Designing an antibody against a Streptomyces peptidoglycan-binding protein

How does an antibody hold a surface that offers charge, hydrocarbon and bare backbone side by side? This site on a Streptomyces peptidoglycan-binding protein has all three: helices bearing arginines, a glutamate and nonpolar side chains, and a loop with glycines and a histidine. Covering polar groups costs them their water, so a binder has to offer something in return.

The target sequence: MPGETTLRKLLGTLPGRPKPAAKVVDLSKLLAAARTDPAKSGTPVSYAGARIVEDALAAEGLLAKRYVDSHFGTQTKAAYAAWQRRCGYHGADADGLPGRASLDILAKHHGFTVTA

The starting antibody Fv: VH: QVQLTESGPGLVAPSQSLSITCTVSGFSLTYYSVHWVRQPPGKGLEWLVVITLEGSTRYNSALKSRLSISKDNSKSQVFLKMNSLQTDDTAMYYCARMDDSHYWGQGTTLTVSS VL: DIELTQSPATLSVTPGDSVSLSCRASQSISNYLHWYQQKSHESPRLLIKYATESVSGIPSRFSGSGSGTDFTLSINSVETEDFGMYFCQQDENYPFTFGGGTKLEIK

Co-folded model of the target and the binder:
């Protein structure tokens, strides 16, 4: 049998082992969350998938980890606007409201998929 | 740490072409757009072009017919070309990140003279 | 293209004076206005972003105000290292454009 280290490196590719859950972000739900003002402490999360985008923005160094809270609030919106500017958007087109093109680029770099 | 470093020919004759390289370190060209800006001696700054992280380009329309930009992500290099050089293309040429992080290279001087 | 007009072209001051530099845009640019300092033979250095936001490592004597078309960079109690050129720059729309600059010089 291969050594334990070799087998661990192959686990993600072997048939019959559970794959990590696919990360999927629904753009319509994400955009709706981004248009809602941040919930006050203790209010329900409007879209849990916002966390996936926040984790990506934190990995980009655009969002402080304390704001990775599944709420697409003011800080997350500002971080997304900064991501849009990295993508070449400017002015009003970098408004922190996710669009398909900028989200697809983020998804490509951070290992999630985008549905409409 | 983030660095951008320009290198170019220094002196070029009129009607020839410019080729300048921006070598970057401390970040990946797949994650950031890079801009070129020039400054004639004793004058202000003129934005030239951007190449985005995905490779899309936008040119200053006044210079569009003479400019092209490309990059090699694996080499961390951005390439600026300008054709049909004239003496008023003499300037310091900078590459820069102009997103929310405003990093500039040290610049490279181009002199267009016979 | 969005034109940025800086005034005055030159400010002659004594260290310790407080000064204001003006940048006027040819159309509204909201807060998409940044201020740079440039000393002789150096690349531009960002001082203020988005009209009013401070930049890490920049002395607190630098501040920005304004929105829309009229913007001001203020330097409270000018120090000798502050002499040089100051440019405003807009990124509301392509092409990005710069003002013609204000030279801050010793009186």
């Amino acid at each position: 049998m291969p050594g334990e280290t070799t087998l661990r490196k192959l686990l993600g590719t072997l048939p019959g082992r559970p794959k990590p859950a696919a990360k999927v972000v629904d753009l319509s739900k994400l955009l709706a969350a981004a248009r809602t003002d941040p919930a006050k402490s203790g209010t329900p999360v409007s879209y849990a998938g916002a966390r996936i985008v926040e984790d990506a923005l934190a990995a980009e160094g655009l969002l402080a980890k304390r704001y990775v809270d599944s709420h697409f609030g003011t800080q997350t919106k500002a971080a997304y606007a900064a991501w849009q500017r990295r993508c070449g958007y400017h002015g009003a087109d970098a408004d922190g409201l996710p669009g398909r093109a900028s989200l697809d680029i983020l998804a490509k770099h951070h290992g999630f998929t985008v549905t409409a | 740490q983030v660095q951008l470093t320009e290198s170019g020919p220094g002196l070029v004759a009129p009607s020839q072409s410019l080729s300048i390289t921006c070598t970057v370190s401390g970040f990946s060209l797949t994650y950031y757009s890079v801009h070129w800006v020039r400054q004639p001696p004793g004058k202000g700054l003129e934005w030239l072009v951007v190449i985005t992280l995905e490779g899309s380009t936008r040119y200053n329309s006044a210079l569009k017919s003479r400019l092209s930009i490309s990059k090699d992500n694996s080499k961390s290099q951005v390439f600026l070309k300008m054709n049909s050089l004239q003496t008023d293309d003499t300037a310091m040429y900078y590459c820069a990140r102009m997103d929310d992080s405003h990093y500039w290279g040290q610049g490279t001087t181009l002199t267009v003279s016979s | 293209d969005i034109e940025l007009t800086q005034s005055p072209a030159t400010l002659s001051v004594t260290p310790g004076d407080s000064v204001s530099l003006s940048c006027r845009a040819s159309q509204s640019i909201s807060n998409y206005l940044h201020w740079y300092q440039q000393k002789s033979h150096e690349s531009p250095r960002l001082l203020i972003k988005y009209a009013t936001e401070s930049v890490s490592g920049i002395p607190s004597r630098f501040s920005g105000s304004g929105s829309g078309t009229d913007f001001t960079l203020s330097i409270n109690s000018v120090e000798t290292e502050d002499f040089g050129m100051y440019f405003c720059q807009q990124d509301e729309n392509y092409p990005f454009t710069f003002g013609g600059g204000t030279k801050l010089e010793i009186k």

Residues are numbered sequentially along each chain, not by an antibody convention. Antibody residues are marked heavy-chain or light-chain, and all others belong to the target. Every structure and outcome here is computed, with nothing measured at the bench. Each round changes the template, meaning the best design so far, and is judged against it.

Round 1. Heavy-chain Ser33 hydrogen-bonds to the backbone of Arg86. Would changing serine 33 to threonine give a stronger or a weaker candidate? Result: stronger, by prediction, and this becomes the template. Threonine keeps that bond and adds a backbone-to-backbone one with Arg86, though heavy-chain Leu53 loses touch with the arginine. The branched side chain may steady the loop while preserving the hydroxyl.

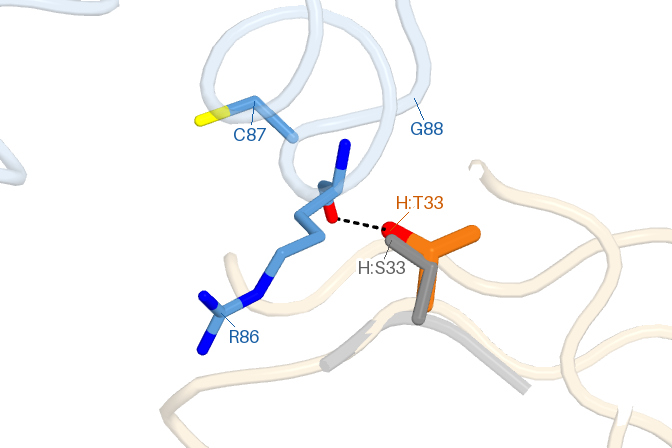
Heavy-chain serine 33 to threonine beside Arg86, Cys87 and Gly88, with the old side chain gray, the new one orange and target residues blue. Here and below, any dashes link polar atoms that lie close in one sampled model; the discussion ignores those that don't recur across predictions.

Round 2. Heavy-chain Thr30 bonds to His109 through its own backbone. Any binding penalty from threonine 30 to glutamate? Result: none is predicted, and no bonus either, so the template stays. The bond survives, presumably because it does not involve the side chain.

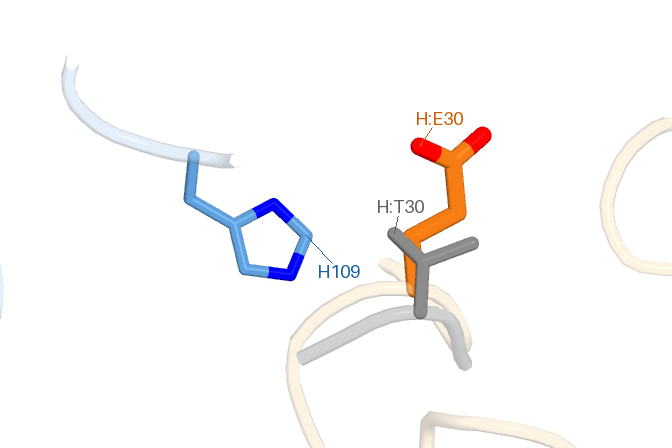
Heavy-chain threonine 30 to glutamate, near His109.

Round 3. In the light chain, Tyr50 lies against Arg85 and hydrogen-bonds to it, the Glu92 backbone bonds to His90, and Phe96 rests on His90. Is it deleterious to change tyrosine 50 to glutamate, glutamate 92 to isoleucine and phenylalanine 96 to leucine together? Result: yes, deleterious in the model, and the set is dropped. All three new residues only graze the target, while light-chain Asp91 and Tyr94 gain hydrogen bonds to His90. Losing the aromatic rings may be costly, but no single change can be blamed.

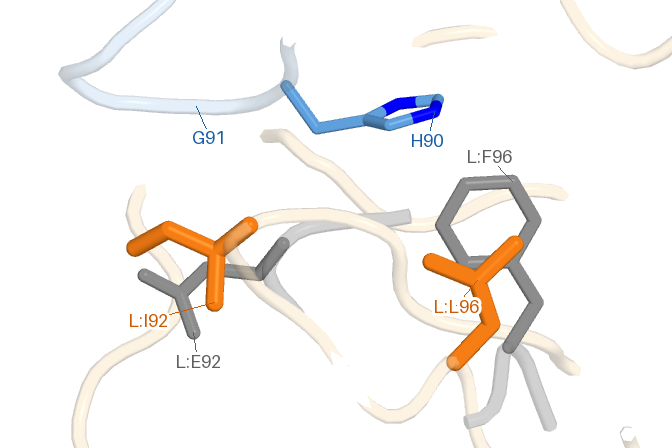
Light-chain glutamate 92 to isoleucine and phenylalanine 96 to leucine, with His90 and Gly91.

Round 4. Light-chain Tyr94 bonds to the Gly88 backbone and leans on His90. Tell me whether tyrosine 94 to threonine affects binding. Result: it doesn't appear to in the prediction, and we keep tyrosine. Threonine still meets His90, and heavy-chain Thr33 picks up a bond to the Gly88 backbone, perhaps replacing the one lost.

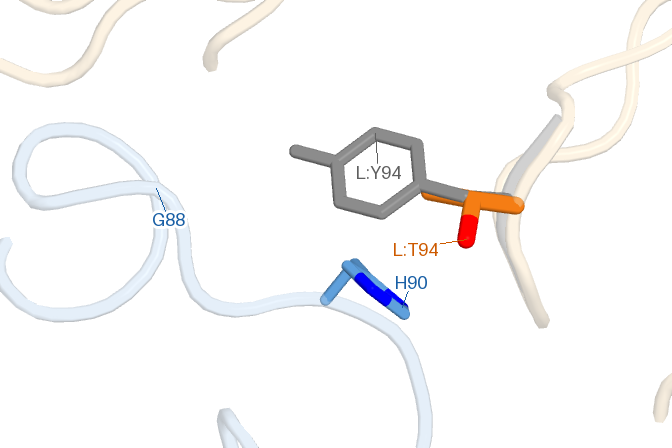
Light-chain tyrosine 94 to threonine, with Gly88 and His90.

Round 5. Heavy-chain Leu53 sits against Cys87 and Ile105, a nonpolar patch on the helices. Does leucine 53 to methionine impair binding? Result: no, predicted binding is left intact, and the template stands. Methionine covers the same patch and also reaches Trp83 and Arg86. It seems an adequate nonpolar substitute whose extra reach buys nothing.

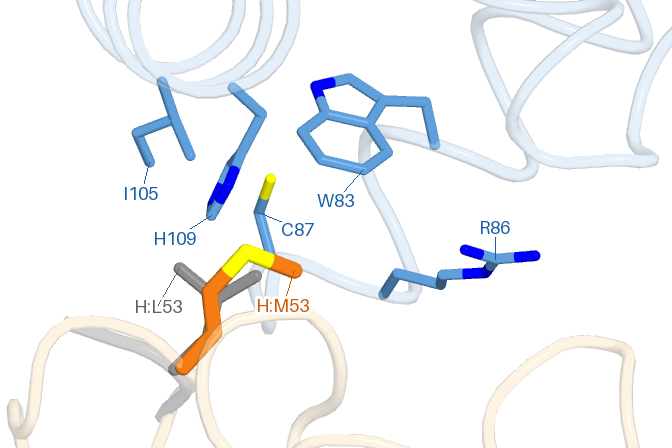
Heavy-chain leucine 53 to methionine among Trp83, Arg86, Cys87, Ile105 and His109.

Round 6. Next door, heavy-chain Glu54 touches Ile105. Is glutamate 54 to glutamine an improvement or a regression? Result: neither; it is predicted to perform on par and is not adopted. Glutamine, similar in size and still polar, keeps the contact, which suggests the negative charge is dispensable.

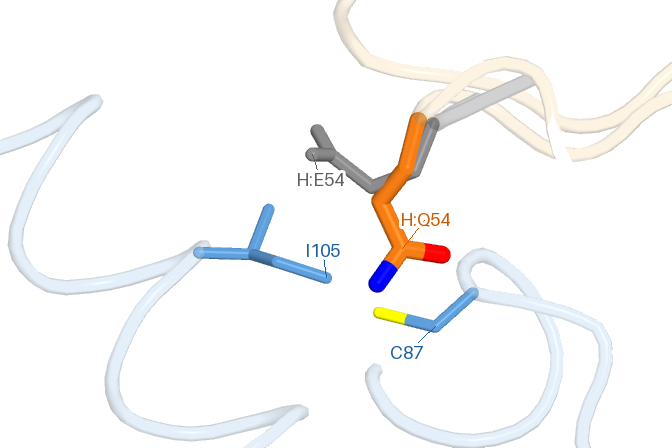
Heavy-chain glutamate 54 to glutamine, with Cys87 and Ile105.

Round 7. Return to heavy-chain Leu53, on Cys87 and Ile105. Would leucine 53 to glutamine make a stronger or a weaker candidate? Result: weaker, the prediction says, so leucine stays. Glutamine touches the same residues, but its amide probably gives up water without finding a polar partner. The same neighbors can suit one side chain and not another.

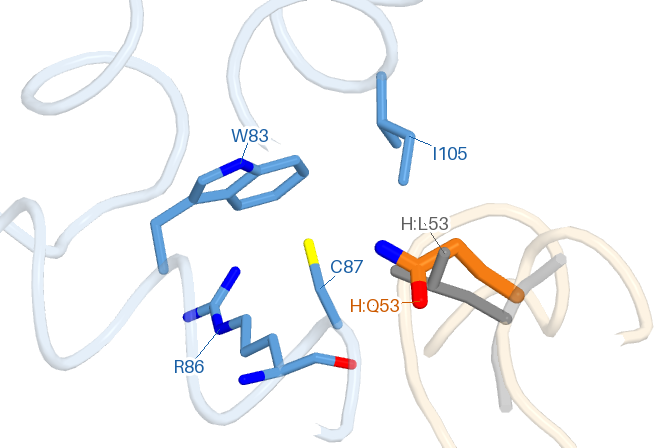
Heavy-chain leucine 53 to glutamine, with Trp83, Arg86, Cys87 and Ile105.

Round 8. In the template, heavy-chain Thr52 only brushes Cys87 and Gly88. Any penalty from threonine 52 to serine? Result: no computed penalty and no bonus, so the template is unchanged. Serine just grazes Cys87, while heavy-chain Thr33 gains a bond to the Gly88 backbone and heavy-chain Asp100 leaves Ala82. The threonine methyl apparently contributes little.

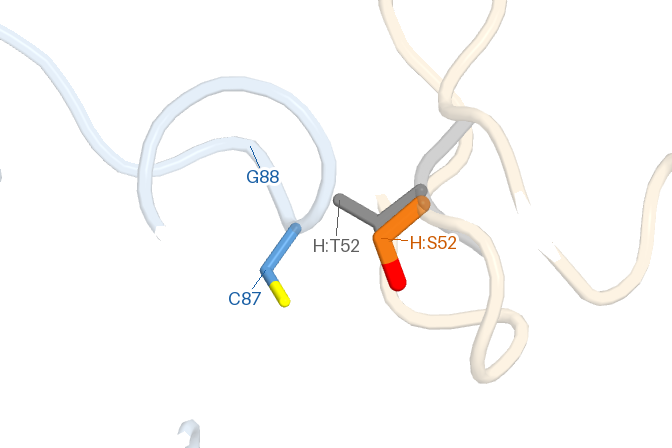
Heavy-chain threonine 52 to serine, beside Cys87 and Gly88.

Round 9. Light-chain Tyr32 covers Gly91 and bonds to its backbone. Is tyrosine 32 to aspartate deleterious? Result: no, it is predicted to be neutral, and it is not carried forward. Aspartate scarcely reaches Gly91, and light-chain Asp91 loses its backbone bond to that glycine. This end of the target loop seems to bear little load.

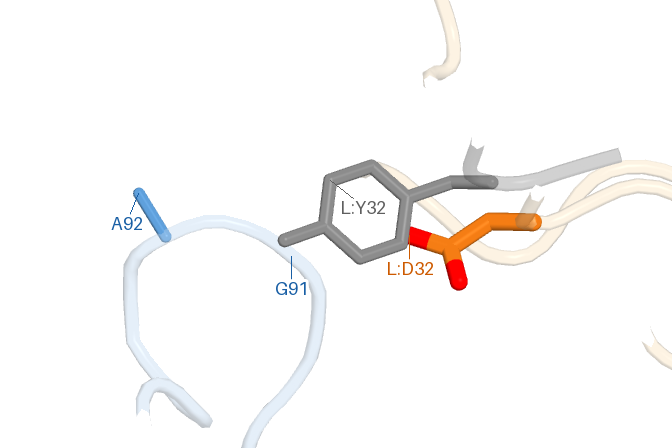
Light-chain tyrosine 32 to aspartate, with Gly91 and Ala92.

Round 10. Heavy-chain Asp99, in the third binding loop, lies against Arg85 and Arg86. Tell me whether aspartate 99 to methionine affects binding. Result: it seems to; predicted binding weakens sharply, and aspartate stays. Methionine meets Arg85 and His90 but not Arg86. Heavy-chain Thr33 loses its backbone-to-backbone bond, and light-chain Phe96 comes off His90. Removing a negative charge beside the arginines probably hurts, and the longer side chain may also disturb its neighbors.

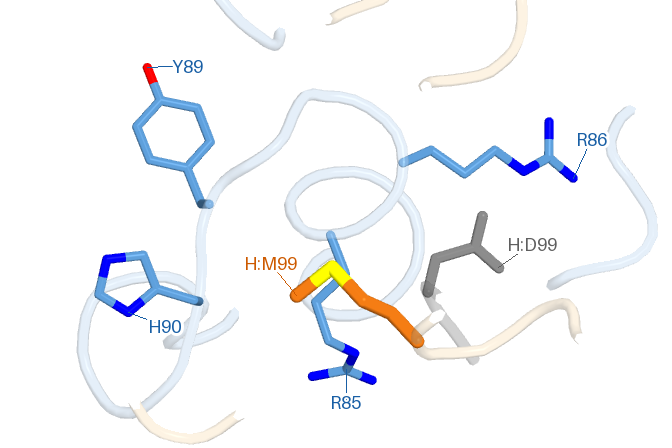
Heavy-chain aspartate 99 to methionine, with Arg85, Arg86, Tyr89 and His90.

Round 11. Heavy-chain Tyr32 rests against Arg86 and hydrogen-bonds to it. Does tyrosine 32 to lysine impair binding? Result: yes, predicted binding is badly impaired, and tyrosine is retained. Lysine puts a positive charge close to Arg86, heavy-chain Thr33 again loses its backbone-to-backbone bond, and heavy-chain Tyr31 leaves Glu60. The likely cause is repulsion where a ring and hydroxyl had complemented the arginine.

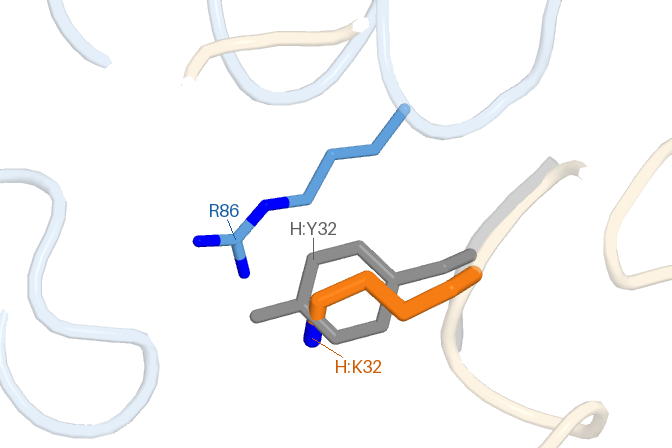
Heavy-chain tyrosine 32 to lysine, beside Arg86.

Round 12. Heavy-chain Thr52 still makes only glancing contact with Cys87 and Gly88. Is threonine 52 to isoleucine an improvement or a regression? Result: a predicted improvement, and the new template. Isoleucine settles against Gly88 and Tyr89. In the heavy chain, Leu53 gains a backbone-to-backbone bond with Cys87 and Tyr31 reaches Trp83, while Thr33 trades its side-chain bond to Arg86 for contact with Cys87. Since serine was neutral, the larger nonpolar group plausibly fills space that both small residues leave empty.

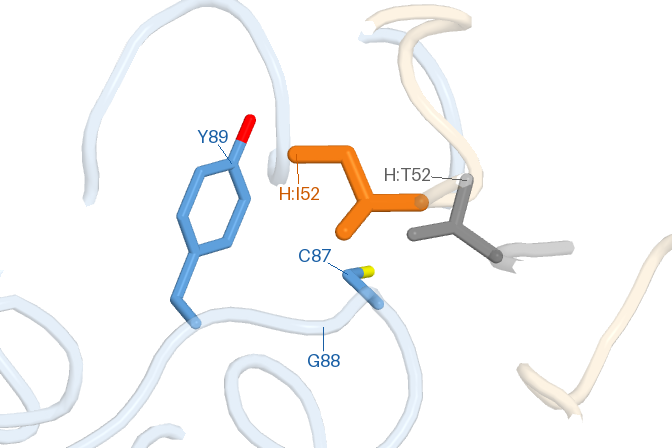
Heavy-chain threonine 52 to isoleucine, with Cys87, Gly88 and Tyr89.

Round 13. Heavy-chain Tyr32, light-chain Tyr32 and light-chain Tyr50 touch and hydrogen-bond to Arg86, Gly91 and Arg85, respectively. Would heavy-chain tyrosine 32 to lysine, with light-chain tyrosine 32 to glycine and tyrosine 50 to glutamate, give a stronger or a weaker candidate? Result: far weaker by prediction, and the set is discarded. The model finds no reliable way to seat the antibody, so there are no new contacts to read. The lysine is suspect after round 11, but we cannot apportion the loss.

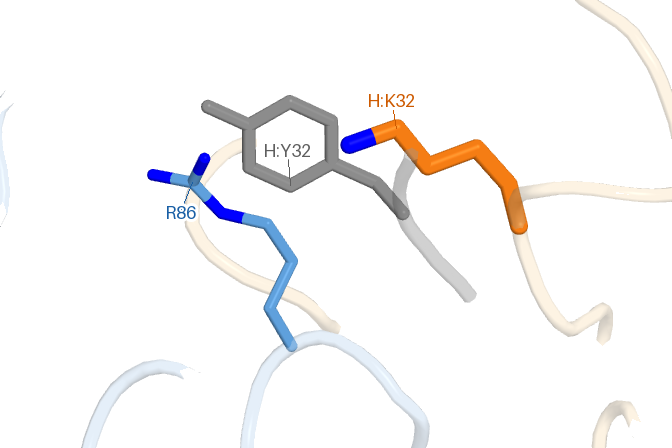
Heavy-chain tyrosine 32 to lysine, shown with Arg86.

Round 14. Heavy-chain Glu54 now only skims Tyr89, Ala101 and Ile105. Any penalty from glutamate 54 to leucine? Result: yes, a predicted penalty, so glutamate stays. Leucine makes firmer contact with Ile105, while heavy-chain Asp100 loses some contact with Arg85. The local contacts do not explain the decline. Given that glutamine was tolerated, this position may be exposed enough to prefer a polar side chain.

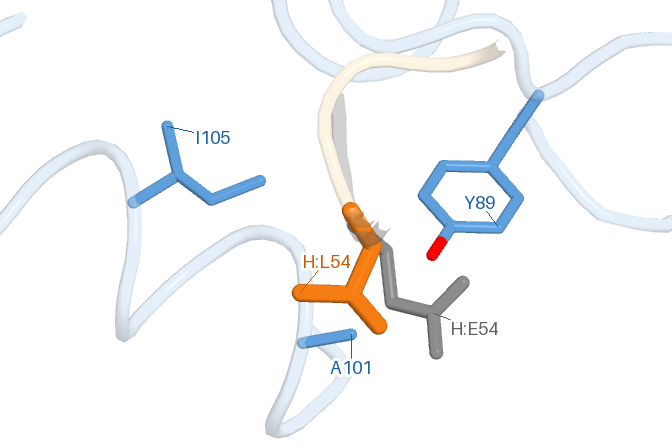
Heavy-chain glutamate 54 to leucine, with Tyr89, Ala101 and Ile105.

Round 15. Heavy-chain Leu53 now has its backbone bond to Cys87 as well as its contacts with Cys87 and Ile105. Is leucine 53 to valine deleterious? Result: yes, deleterious as modelled, and leucine remains. Valine preserves all of these, though heavy-chain Asp99 slips off Arg86. Being shorter than leucine or methionine, valine may fill the patch less well.

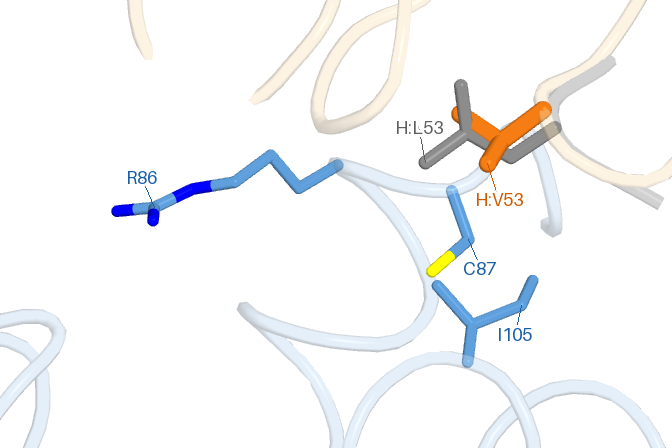
Heavy-chain leucine 53 to valine, with Arg86, Cys87 and Ile105.

Round 16. Heavy-chain Leu53 holds Cys87 and Ile105, heavy-chain Met98 grazes His90, and light-chain Asp91 touches and hydrogen-bonds to His90. Tell me whether binding is affected by heavy-chain leucine 53 to phenylalanine and methionine 98 to histidine, plus light-chain aspartate 91 to isoleucine. Result: it seems so; predicted binding weakens greatly, and none is kept. The antibody shifts on the target. Phenylalanine also reaches Tyr89 and Ala101 but loses the Cys87 backbone bond, the new histidine bonds to the Arg85 backbone, and isoleucine finds no steady partner. Heavy-chain Thr30 loses its bond to His109, and heavy-chain Tyr31 leaves Glu60 and Trp83. Crowding or the lost His90 bond could be responsible, but the changes cannot be separated.

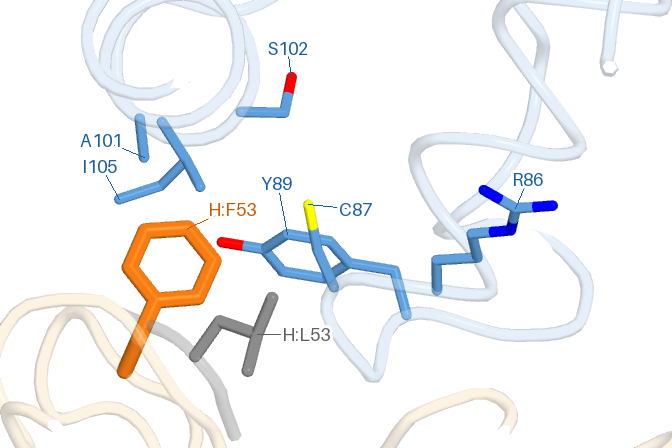
Heavy-chain leucine 53 to phenylalanine among Arg86, Cys87, Tyr89, Ala101, Ser102 and Ile105.

Round 17. Heavy-chain Tyr31 touches Glu60, Trp83 and His109, heavy-chain Arg58 has no steady target contact, and light-chain Tyr50 lies against Arg85 and bonds to it. Do heavy-chain tyrosine 31 to arginine and arginine 58 to lysine, with light-chain tyrosine 50 to tryptophan, impair binding? Result: no, they improve predicted binding, and all three enter the template. The new arginine forms a salt bridge with Glu60 and keeps His109, though not Trp83. Tryptophan lies against Arg85 without the hydrogen bond, lysine stays clear of the target, and heavy-chain Asp99 leaves Arg86. The salt bridge and the broader ring are both plausible contributors, but neither is tested alone.

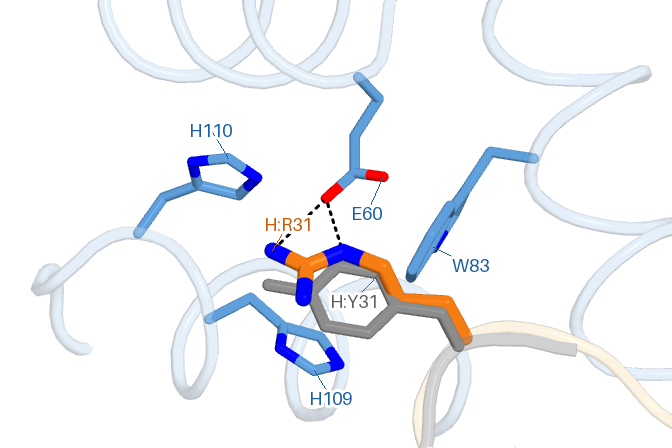
Heavy-chain tyrosine 31 to arginine, with Glu60, Trp83, His109 and His110.

The best design overall is this last template, which combines the changes of rounds 1, 12 and 17. It is predicted to bind far better than the starting antibody, and its interface is modelled with confidence.

Its sequence: VH: QVQLTESGPGLVAPSQSLSITCTVSGFSLTRYTVHWVRQPPGKGLEWLVVIILEGSTKYNSALKSRLSISKDNSKSQVFLKMNSLQTDDTAMYYCARMDDSHYWGQGTTLTVSS VL: DIELTQSPATLSVTPGDSVSLSCRASQSISNYLHWYQQKSHESPRLLIKWATESVSGIPSRFSGSGSGTDFTLSINSVETEDFGMYFCQQDENYPFTFGGGTKLEIK

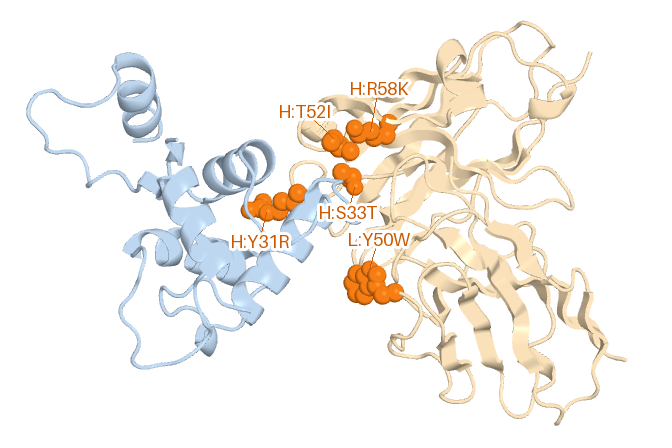
The whole final complex, with the target pale blue, the antibody pale orange and side chains that differ from the start as orange spheres.

So what does this target want? Around Arg85 and Arg86, the predictions favor aromatic rings and acids: heavy-chain Tyr32 on Arg86, light-chain Trp50 on Arg85, and heavy-chain Asp100 in a salt bridge with Arg85. They also favor keeping heavy-chain Asp99, although it has no steady contact in the final model. Positive charge appears to belong opposite Glu60, at heavy-chain 31, with the caveat that this arginine, like the tryptophan, arrives in a group.

Along Arg86 to Tyr89 and across to Ile105, the predictions favor backbone hydrogen bonds and well-fitted side chains: threonine at heavy-chain 33, isoleucine at 52, and leucine or methionine at 53, with a polar residue at 54. Light-chain Asp91, Tyr94 and Phe96 surround His90. Heavy-chain 30 and light-chain 32 and 94 each tolerate the one single substitution tried.

The predictions argue against lysine beside Arg86, methionine in place of heavy-chain Asp99, a polar or shorter side chain at heavy-chain 53, leucine at heavy-chain 54, and removing several aromatic contacts at once.